Antibody edits against a bacterial SCP2 domain-containing protein

A phenylalanine, set beside a glutamate on a helix near the start of the chain, was the landmark of the site examined here. It belonged to the target, an SCP2 domain-containing protein from bacteria, and the binder was an antibody Fv made of heavy chain (HC) and light chain (LC) variable domains. All structures and effects on binding described here were predicted by a model, not measured in a laboratory.

Target sequence: MDVKKIFEIMPSRYNGGAASKPTVYYFSVGDNKYTVKLGETCEVENGKTVDNANVILKTTDKIFLNMVLHGKLPGPIDIARGKIKTNDPGALQKLREWFDFSQ

Starting design: VH: QVQLVQSGAEVKKPGASVKVSCKAFGYTFTNYAIHWVRQAPGQGLEWVGWINGFNGRTKYAQKFQGRVTMTRDTSISTAYMELSRLRSDDTAVYYCARAKTARSTGFLGVWGQGTMVTVSS VL: DIQMTQSPSSVSASVGDRVTIACRASQDISNKLNWYQQRPGKAPQLLIYAANNLESGVPSRFSGSGSGTDFTLTINSLQPEDFATYYCQQYYSSPLTFGGGTKLEIK

A model of the two together, with the target as the first chain:
Amino acid sequence: MDVKKIFEIMPSRYNGGAASKPTVYYFSVGDNKYTVKLGETCEVENGKTVDNANVILKTTDKIFLNMVLHGKLPGPIDIARGKIKTNDPGALQKLREWFDFSQ
Amino acid sequence: QVQLVQSGAEVKKPGASVKVSCKAFGYTFTNYAIHWVRQAPGQGLEWVGWINGFNGRTKYAQKFQGRVTMTRDTSISTAYMELSRLRSDDTAVYYCARAKTARSTGFLGVWGQGTMVTVSS
Amino acid sequence: DIQMTQSPSSVSASVGDRVTIACRASQDISNKLNWYQQRPGKAPQLLIYAANNLESGVPSRFSGSGSGTDFTLTINSLQPEDFATYYCQQYYSSPLTFGGGTKLEIK
């Protein structure tokens, strides 16, 4: 399963209403960019569709897929090398709590 | 050709229960939620709730909480809505609806044909 | 619950006319609003999603606008097949709620 497929199935794997108020994520995963609007529902849009997302996550395909598919959070070395950047580190935990990416 | 096909019309007495089925065709059932929406004769649309096709989690409008149960059977791609303790104001056409695409859960793009449920003494 | 108020409740118009239908939410719902068309005896059909996006196969004479609390559906150059009832629906929060509907009669 690749990054594009994860974002394709993301709405069906969202626990509806998990975000108690509307929350906008901007994901930059390798060359793939998505805006995800969460609240009662989940909507996935290609590219950057808002200027002021609540959560910004920039990372590589590998780190993203490890987090989503295997529950493996990035280590201190990946963070120090700048392979993952976010304005909300708690967002990684919420991503795992708000979605069911099991096979 | 994505399609939702519902069970046939039902006539019930007050106090009874009804179970309406919604069989899905032409798509991967577990990738979508199914919403239930009703319409009393000559009236507008009212959301009853939804069920997640993947994991079976449900959310109901407060008005129906305690009287409605939504289930699904992934092996036959079918969603169900059961409404108990029926009363005359439950008389309505009951629709199932699926999201427009897998990219969203909030746009009701595919609708079943509706199931008329009549509650009369 | 978020109340959705549509106006007018009905409208009579001629082929070729421009018709506007208003929908007001009881609170800010951002752009989380859909429009549905329901022809007599048929299930509703999605017409516009996220306030201003046309569903595939919907004629370009339909358009949606608005955000926040005030939304408008516009039909330019009304056609005989546009005879139907139109519903707005918010998907900002549960329960999902519909407006009361606007019945469009062609005359």

Residues were numbered sequentially along each chain, not by an antibody numbering scheme. Each trial made one edit to the best design so far, within the complementarity-determining regions (CDRs), the loops an antibody normally uses to meet its target. The starting design could not be placed reliably on the target, so it offered no trustworthy contacts.

Trial 1, HC R103I in CDR-H3, ranked lower than the starting design. It exchanged a long, positively charged side chain for a branched hydrocarbon. Neither version had a dependable pose, so the drop could not be traced to a contact.

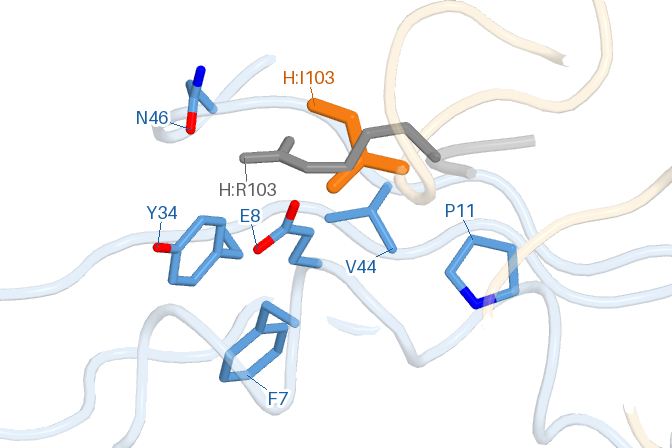
HC R103I is shown with the old side chain in gray, the new one in orange, and target residues including F7, E8, V44 and N46 in blue. Each close-up shows one of several predicted models, with close polar atoms joined by dashes; the text follows the consensus of the predictions, so the two can differ.

In trial 2, LC K32E in CDR-L1 ranked lower. The edit turned a positive charge into a negative one, but the antibody's placement stayed uncertain and gave no explanation.

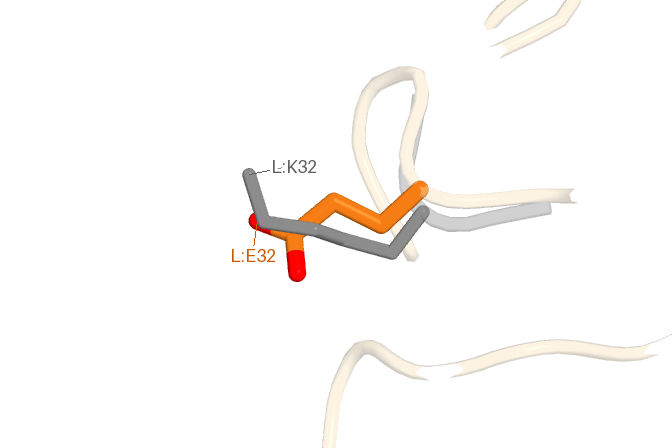
LC K32E is shown with the old binder laid onto the new pose and no target residue close enough to draw.

Trial 3 made HC W50D in CDR-H2, and the design ranked lower. A broad aromatic ring gave way to a small acid. Losing that surface may have mattered, though there were no reliable contacts to confirm it.

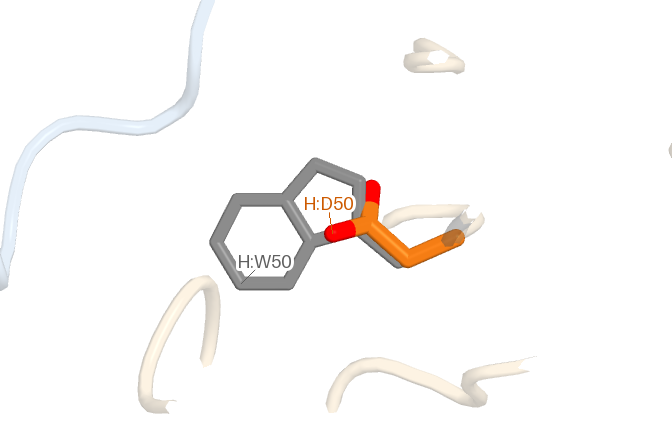
HC W50D is shown with the old binder laid onto the new pose and no target residue within drawing range.

HC F54N, also in CDR-H2, ranked lower in trial 4. A small polar amide replaced a hydrophobic ring, and the model again failed to settle on a pose.

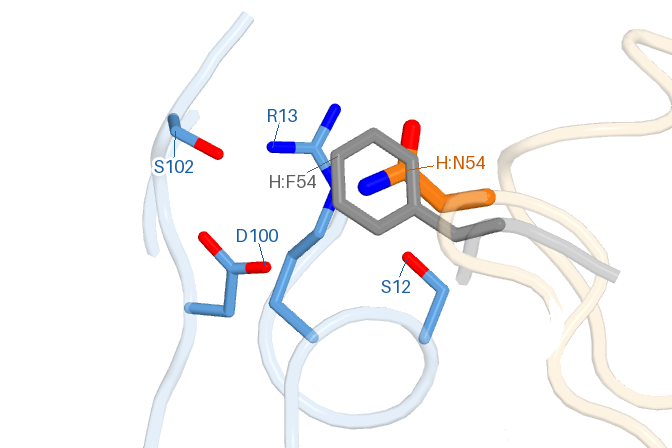
HC F54N is shown near target S12, R13, D100 and S102.

Trial 5, HC R103V, ranked lower than the start. Like isoleucine, valine removed arginine's charge and reach, and it left the docking just as unresolved.

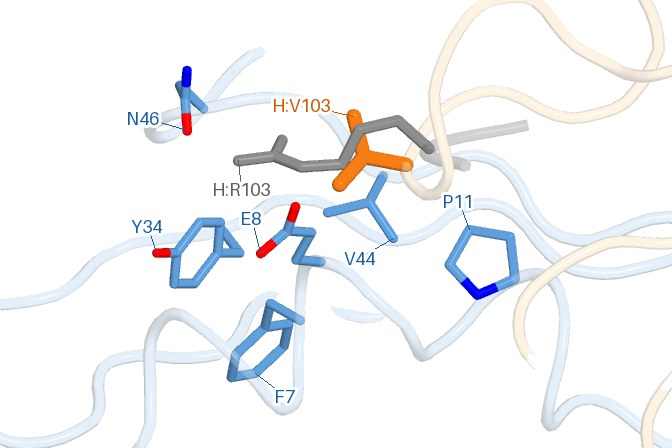
HC R103V is shown with target residues including F7, E8, V44 and N46.

With HC F54H in trial 6, the design ranked about the same, and the edit was not kept. Histidine preserved a flat aromatic ring, which may be why it was tolerated better than asparagine. Without a credible pose, that reading was tentative.

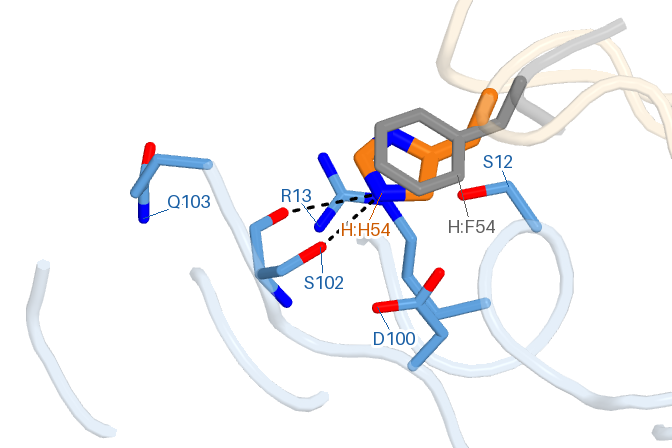
HC F54H is shown near target S12, R13, D100, S102 and Q103.

Trial 7, HC N52D in CDR-H2, left the ranking essentially unchanged and was also set aside. Aspartate added a negative charge while keeping nearly the shape of asparagine. The placement remained in doubt.

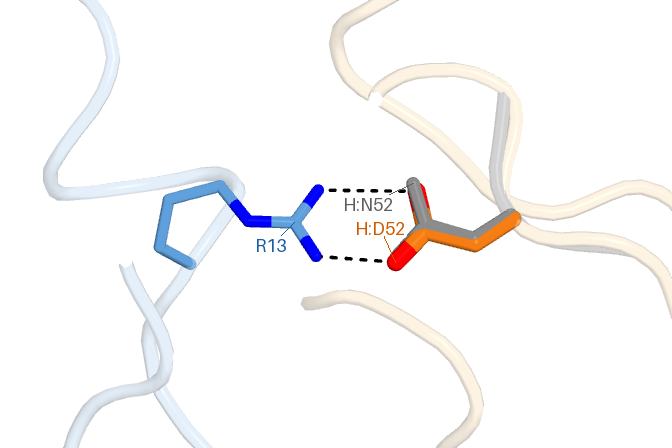
HC N52D is shown near target R13, with the old binder laid onto the new pose.

In trial 8, HC S104P in CDR-H3 ranked lower. Proline removed a backbone hydrogen bond donor and may have constrained the loop unfavorably, but no pose was firm enough to check this.

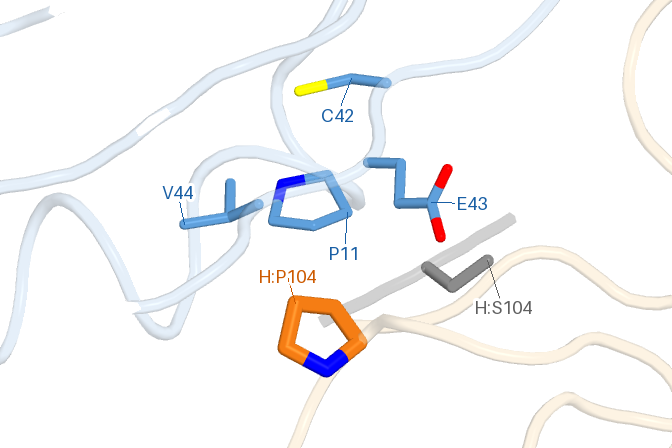
HC S104P is shown beside target P11, C42, E43 and V44.

Trial 9 introduced HC R57D in CDR-H2, which ranked lower. A long basic side chain became a short acidic one, with no dependable contacts to account for the result. The starting design was still the best design so far.

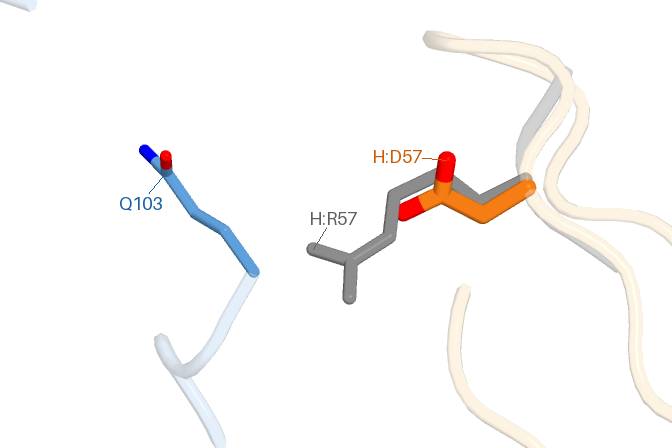
HC R57D is shown near target Q103, with the old binder laid onto the new pose.

Trial 10, HC A33L in CDR-H1, ranked far higher and was carried forward. The antibody now took up a definite position on the target, yet the leucine itself made no consistent contact with it, so direct contact did not explain the gain. One possibility was that the larger hydrophobic side chain filled space among the HC loops and supported the residues that did reach the target.

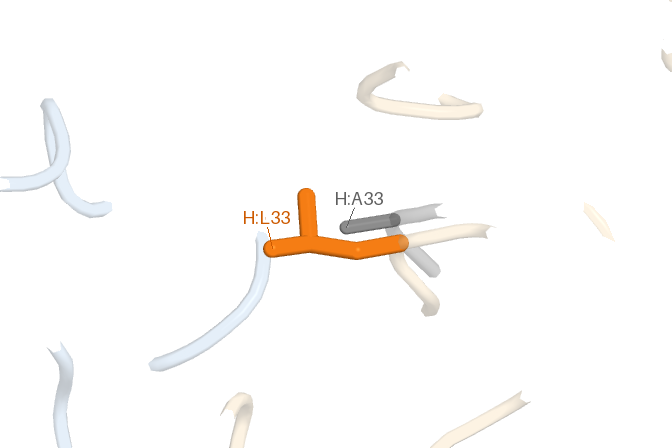
HC A33L is shown with no target residue close enough to draw.

LC Y92I in CDR-L3, the edit in trial 11, ranked lower than the new best design so far. The tyrosine had rested against target P22, whereas isoleucine only grazed target E40. Elsewhere, HC K59 lost its hydrogen bond to the backbone of target G16, and LC Y91 no longer lay against target T41. An aromatic face was a natural partner for a proline ring, and removing it plausibly loosened the neighboring contacts too.

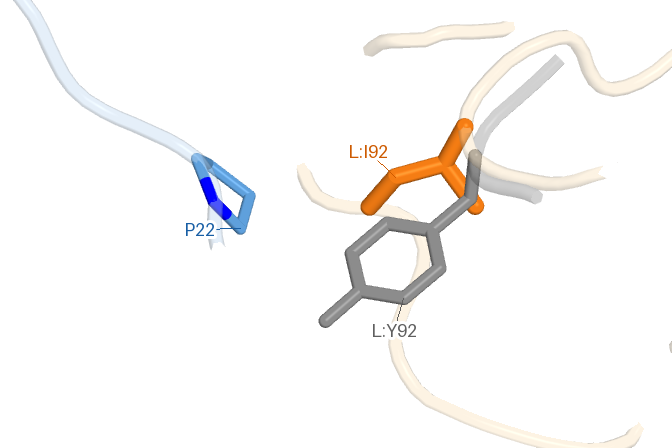
LC Y92I is shown beside target P22.

In trial 12, HC A99G in CDR-H3 ranked higher and joined HC A33L in the best design so far. Neither alanine nor glycine kept up any contact with the target, but the pose shifted. HC N31 came to lie against target I9 and hydrogen bond to target R13, while HC N52 settled against target S12, all on the helix.

The shift also cost hydrogen bonds: from HC R57 to target N15, from HC K59 to the backbone of target G16, and between the backbones of HC R103 and target V44. Glycine's small size and flexibility may have let the loops sit closer to the helix, a gain that apparently outweighed those losses.

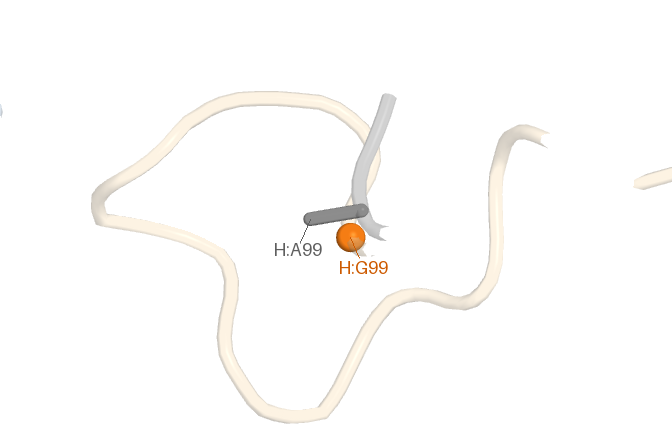
HC A99G is shown with the old binder laid onto the new pose and no target residue near enough to draw.

Trial 13, HC R103L, ranked far lower. In the best design so far, the arginine lay against target F7, E8 and V44. It also formed a salt bridge and a backbone-to-backbone hydrogen bond with target E8, and a hydrogen bond to target N46. With leucine, the model could no longer place the antibody reliably. Isoleucine, valine and leucine had now all ranked lower here, suggesting that hydrocarbon alone could not replace a long side chain whose charged tip helped link the target's helix and strand.

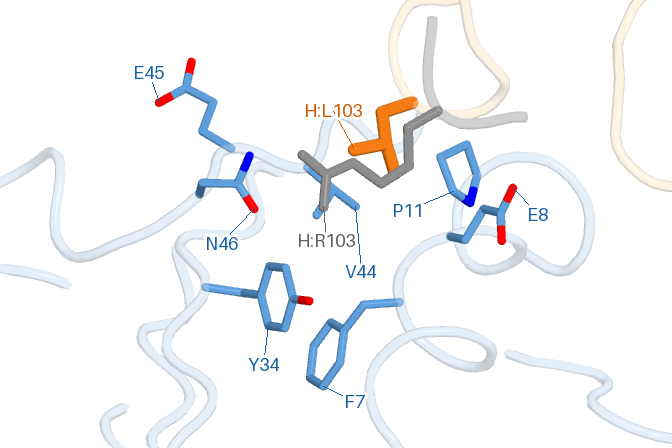
HC R103L is shown among target residues including F7, E8, V44 and N46.

Trial 14 made HC F54M, and the design ranked far lower. Phenylalanine had pressed against target R13 on the helix and target D100 in a loop near the chain's end. Methionine gave no dependable pose, which suggested that a flexible hydrophobic chain was a poor substitute for a rigid ring.

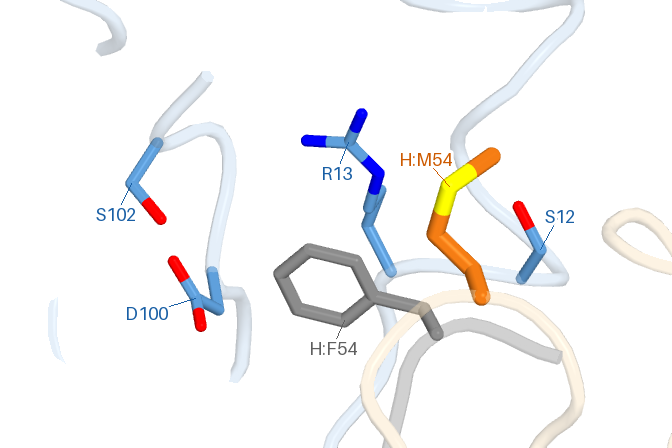
HC F54M is shown near target S12, R13, D100 and S102.

HC F54D ranked far lower in trial 15. The ring that had met target R13 and D100 was gone, and the placement became uncertain. Aspartate might in principle have paired with target R13, but it offered little packing surface and may have been repelled by target D100.

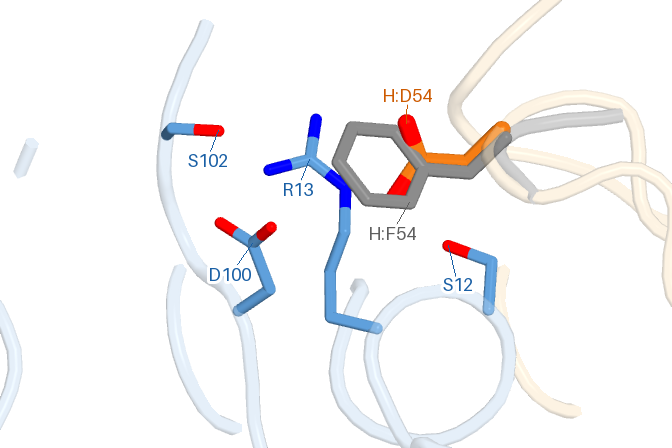
HC F54D is shown near target S12, R13, D100 and S102, with the variant laid onto the earlier design's pose.

Trial 16 applied HC F54N again, now to the best design so far with its two edits, and it ranked far lower. Asparagine formed a hydrogen bond to target D100 in place of the ring's packing, and the pose moved. HC K59 lost its packing against target E40, while target E8 lost both its hydrogen bond with HC T101 and its salt bridge with HC R103. The new polar contact evidently did not make up for changes that spread across the interface.

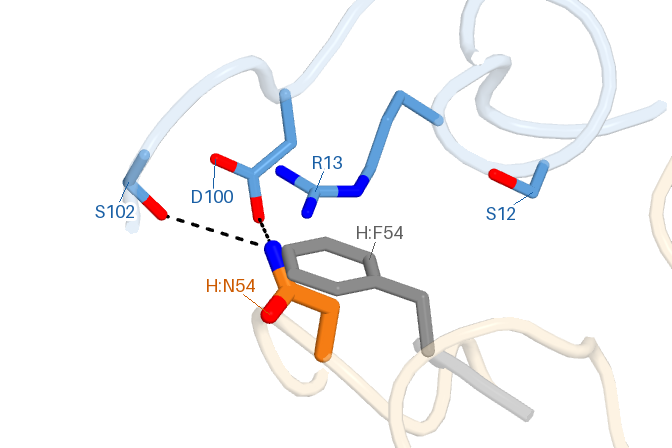
HC F54N is shown beside target S12, R13, D100 and S102.

In trial 17, HC F54I ranked far lower. Isoleucine was hydrophobic but branched, and the ring's contacts with target R13 and D100 gave way to an unresolved pose. Taken together, the variants suggested that this position needed a flat aromatic face, a shape well suited to lying against arginine. Only histidine had held level, although that comparison was made in the poorly placed starting design.

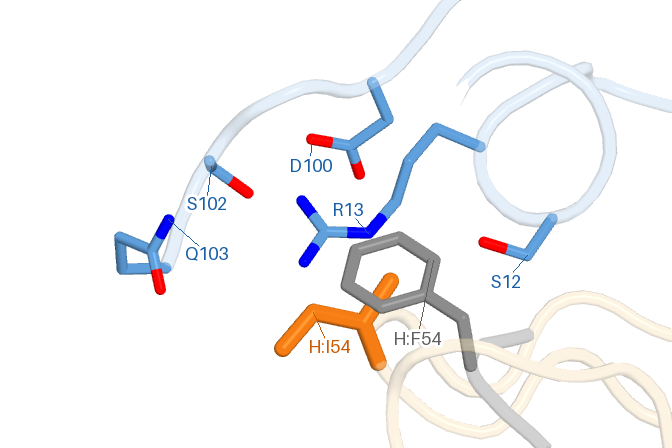
HC F54I is shown near target S12, R13, D100, S102 and Q103.

Trial 18, HC G106L in CDR-H3, ranked higher and was kept. Glycine had made no lasting contact, whereas leucine leaned on target E43 in the strand, probably along the nonpolar stem of the glutamate. HC T105 gained a hydrogen bond to that same residue, HC F54 gained packing against target S12, and HC R57 bonded to the backbone of target N15. In exchange, hydrogen bonds were lost from HC N31 to target R13, and from HC T101 and the HC A102 backbone to target E8. The added hold on the strand may have more than repaid those losses on the helix.

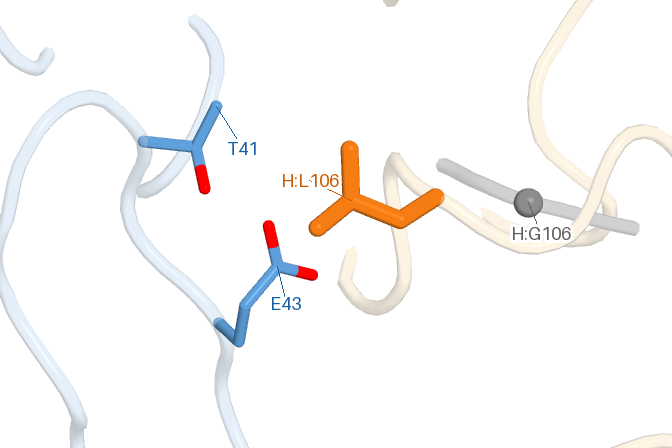
HC G106L is shown beside target T41 and E43.

The best design overall carried HC A33L, HC A99G and HC G106L, with the LC unchanged. It ranked far higher than the start, and its interface was predicted with confidence.

Final design: VH: QVQLVQSGAEVKKPGASVKVSCKAFGYTFTNYLIHWVRQAPGQGLEWVGWINGFNGRTKYAQKFQGRVTMTRDTSISTAYMELSRLRSDDTAVYYCARGKTARSTLFLGVWGQGTMVTVSS VL: DIQMTQSPSSVSASVGDRVTIACRASQDISNKLNWYQQRPGKAPQLLIYAANNLESGVPSRFSGSGSGTDFTLTINSLQPEDFATYYCQQYYSSPLTFGGGTKLEIK

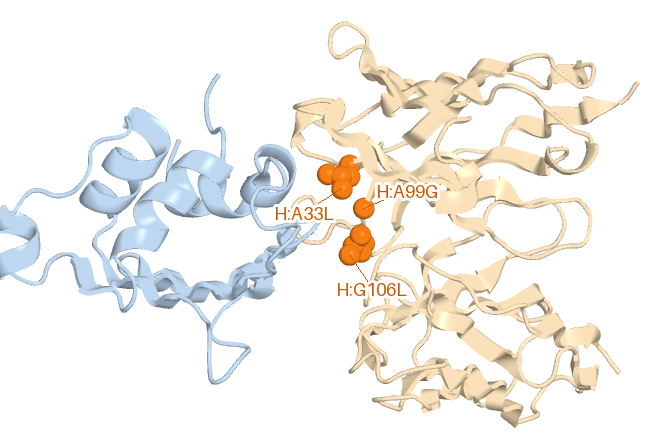
The whole final complex is shown with the target in pale blue, the binder in pale orange, and the side chains that differ from the start as orange spheres.

Against this target, the predictions favored two anchors. One was an aromatic ring at HC 54, where phenylalanine lay against target S12, R13 and D100. The other was arginine at HC 103, which in the final design lay along target F7, E8 and V44, paired its backbone with that of target V44, and hydrogen bonded to target N46. They also favored leucine at HC 106, meeting target E43 alongside HC T105, and two residues that seemed to act indirectly, leucine at HC 33 and glycine at HC 99.

Around these, the favored interface was largely polar. HC T30 and HC N52 hydrogen bonded to target S12, HC N55 to the backbone of target Y14, and HC R57 to the backbones of target N15 and E40. Target E40 also took a salt bridge from HC K59 and a hydrogen bond from LC S94, while HC W50 rested on target T41. Several of these positions were never varied, so their side-chain needs were less certain.

The predictions disfavored aliphatic replacements at HC 103, non-aromatic ones at HC 54, and isoleucine in place of LC Y92. On the weaker evidence of trials without a reliable pose, they also disfavored proline at HC 104 and acids at HC 50, HC 57 and LC 32, even though LC K32 ended up near the like charge of target K37. Overall, they favored keeping the ring and the arginine intact while adjusting side-chain size in the loops around them.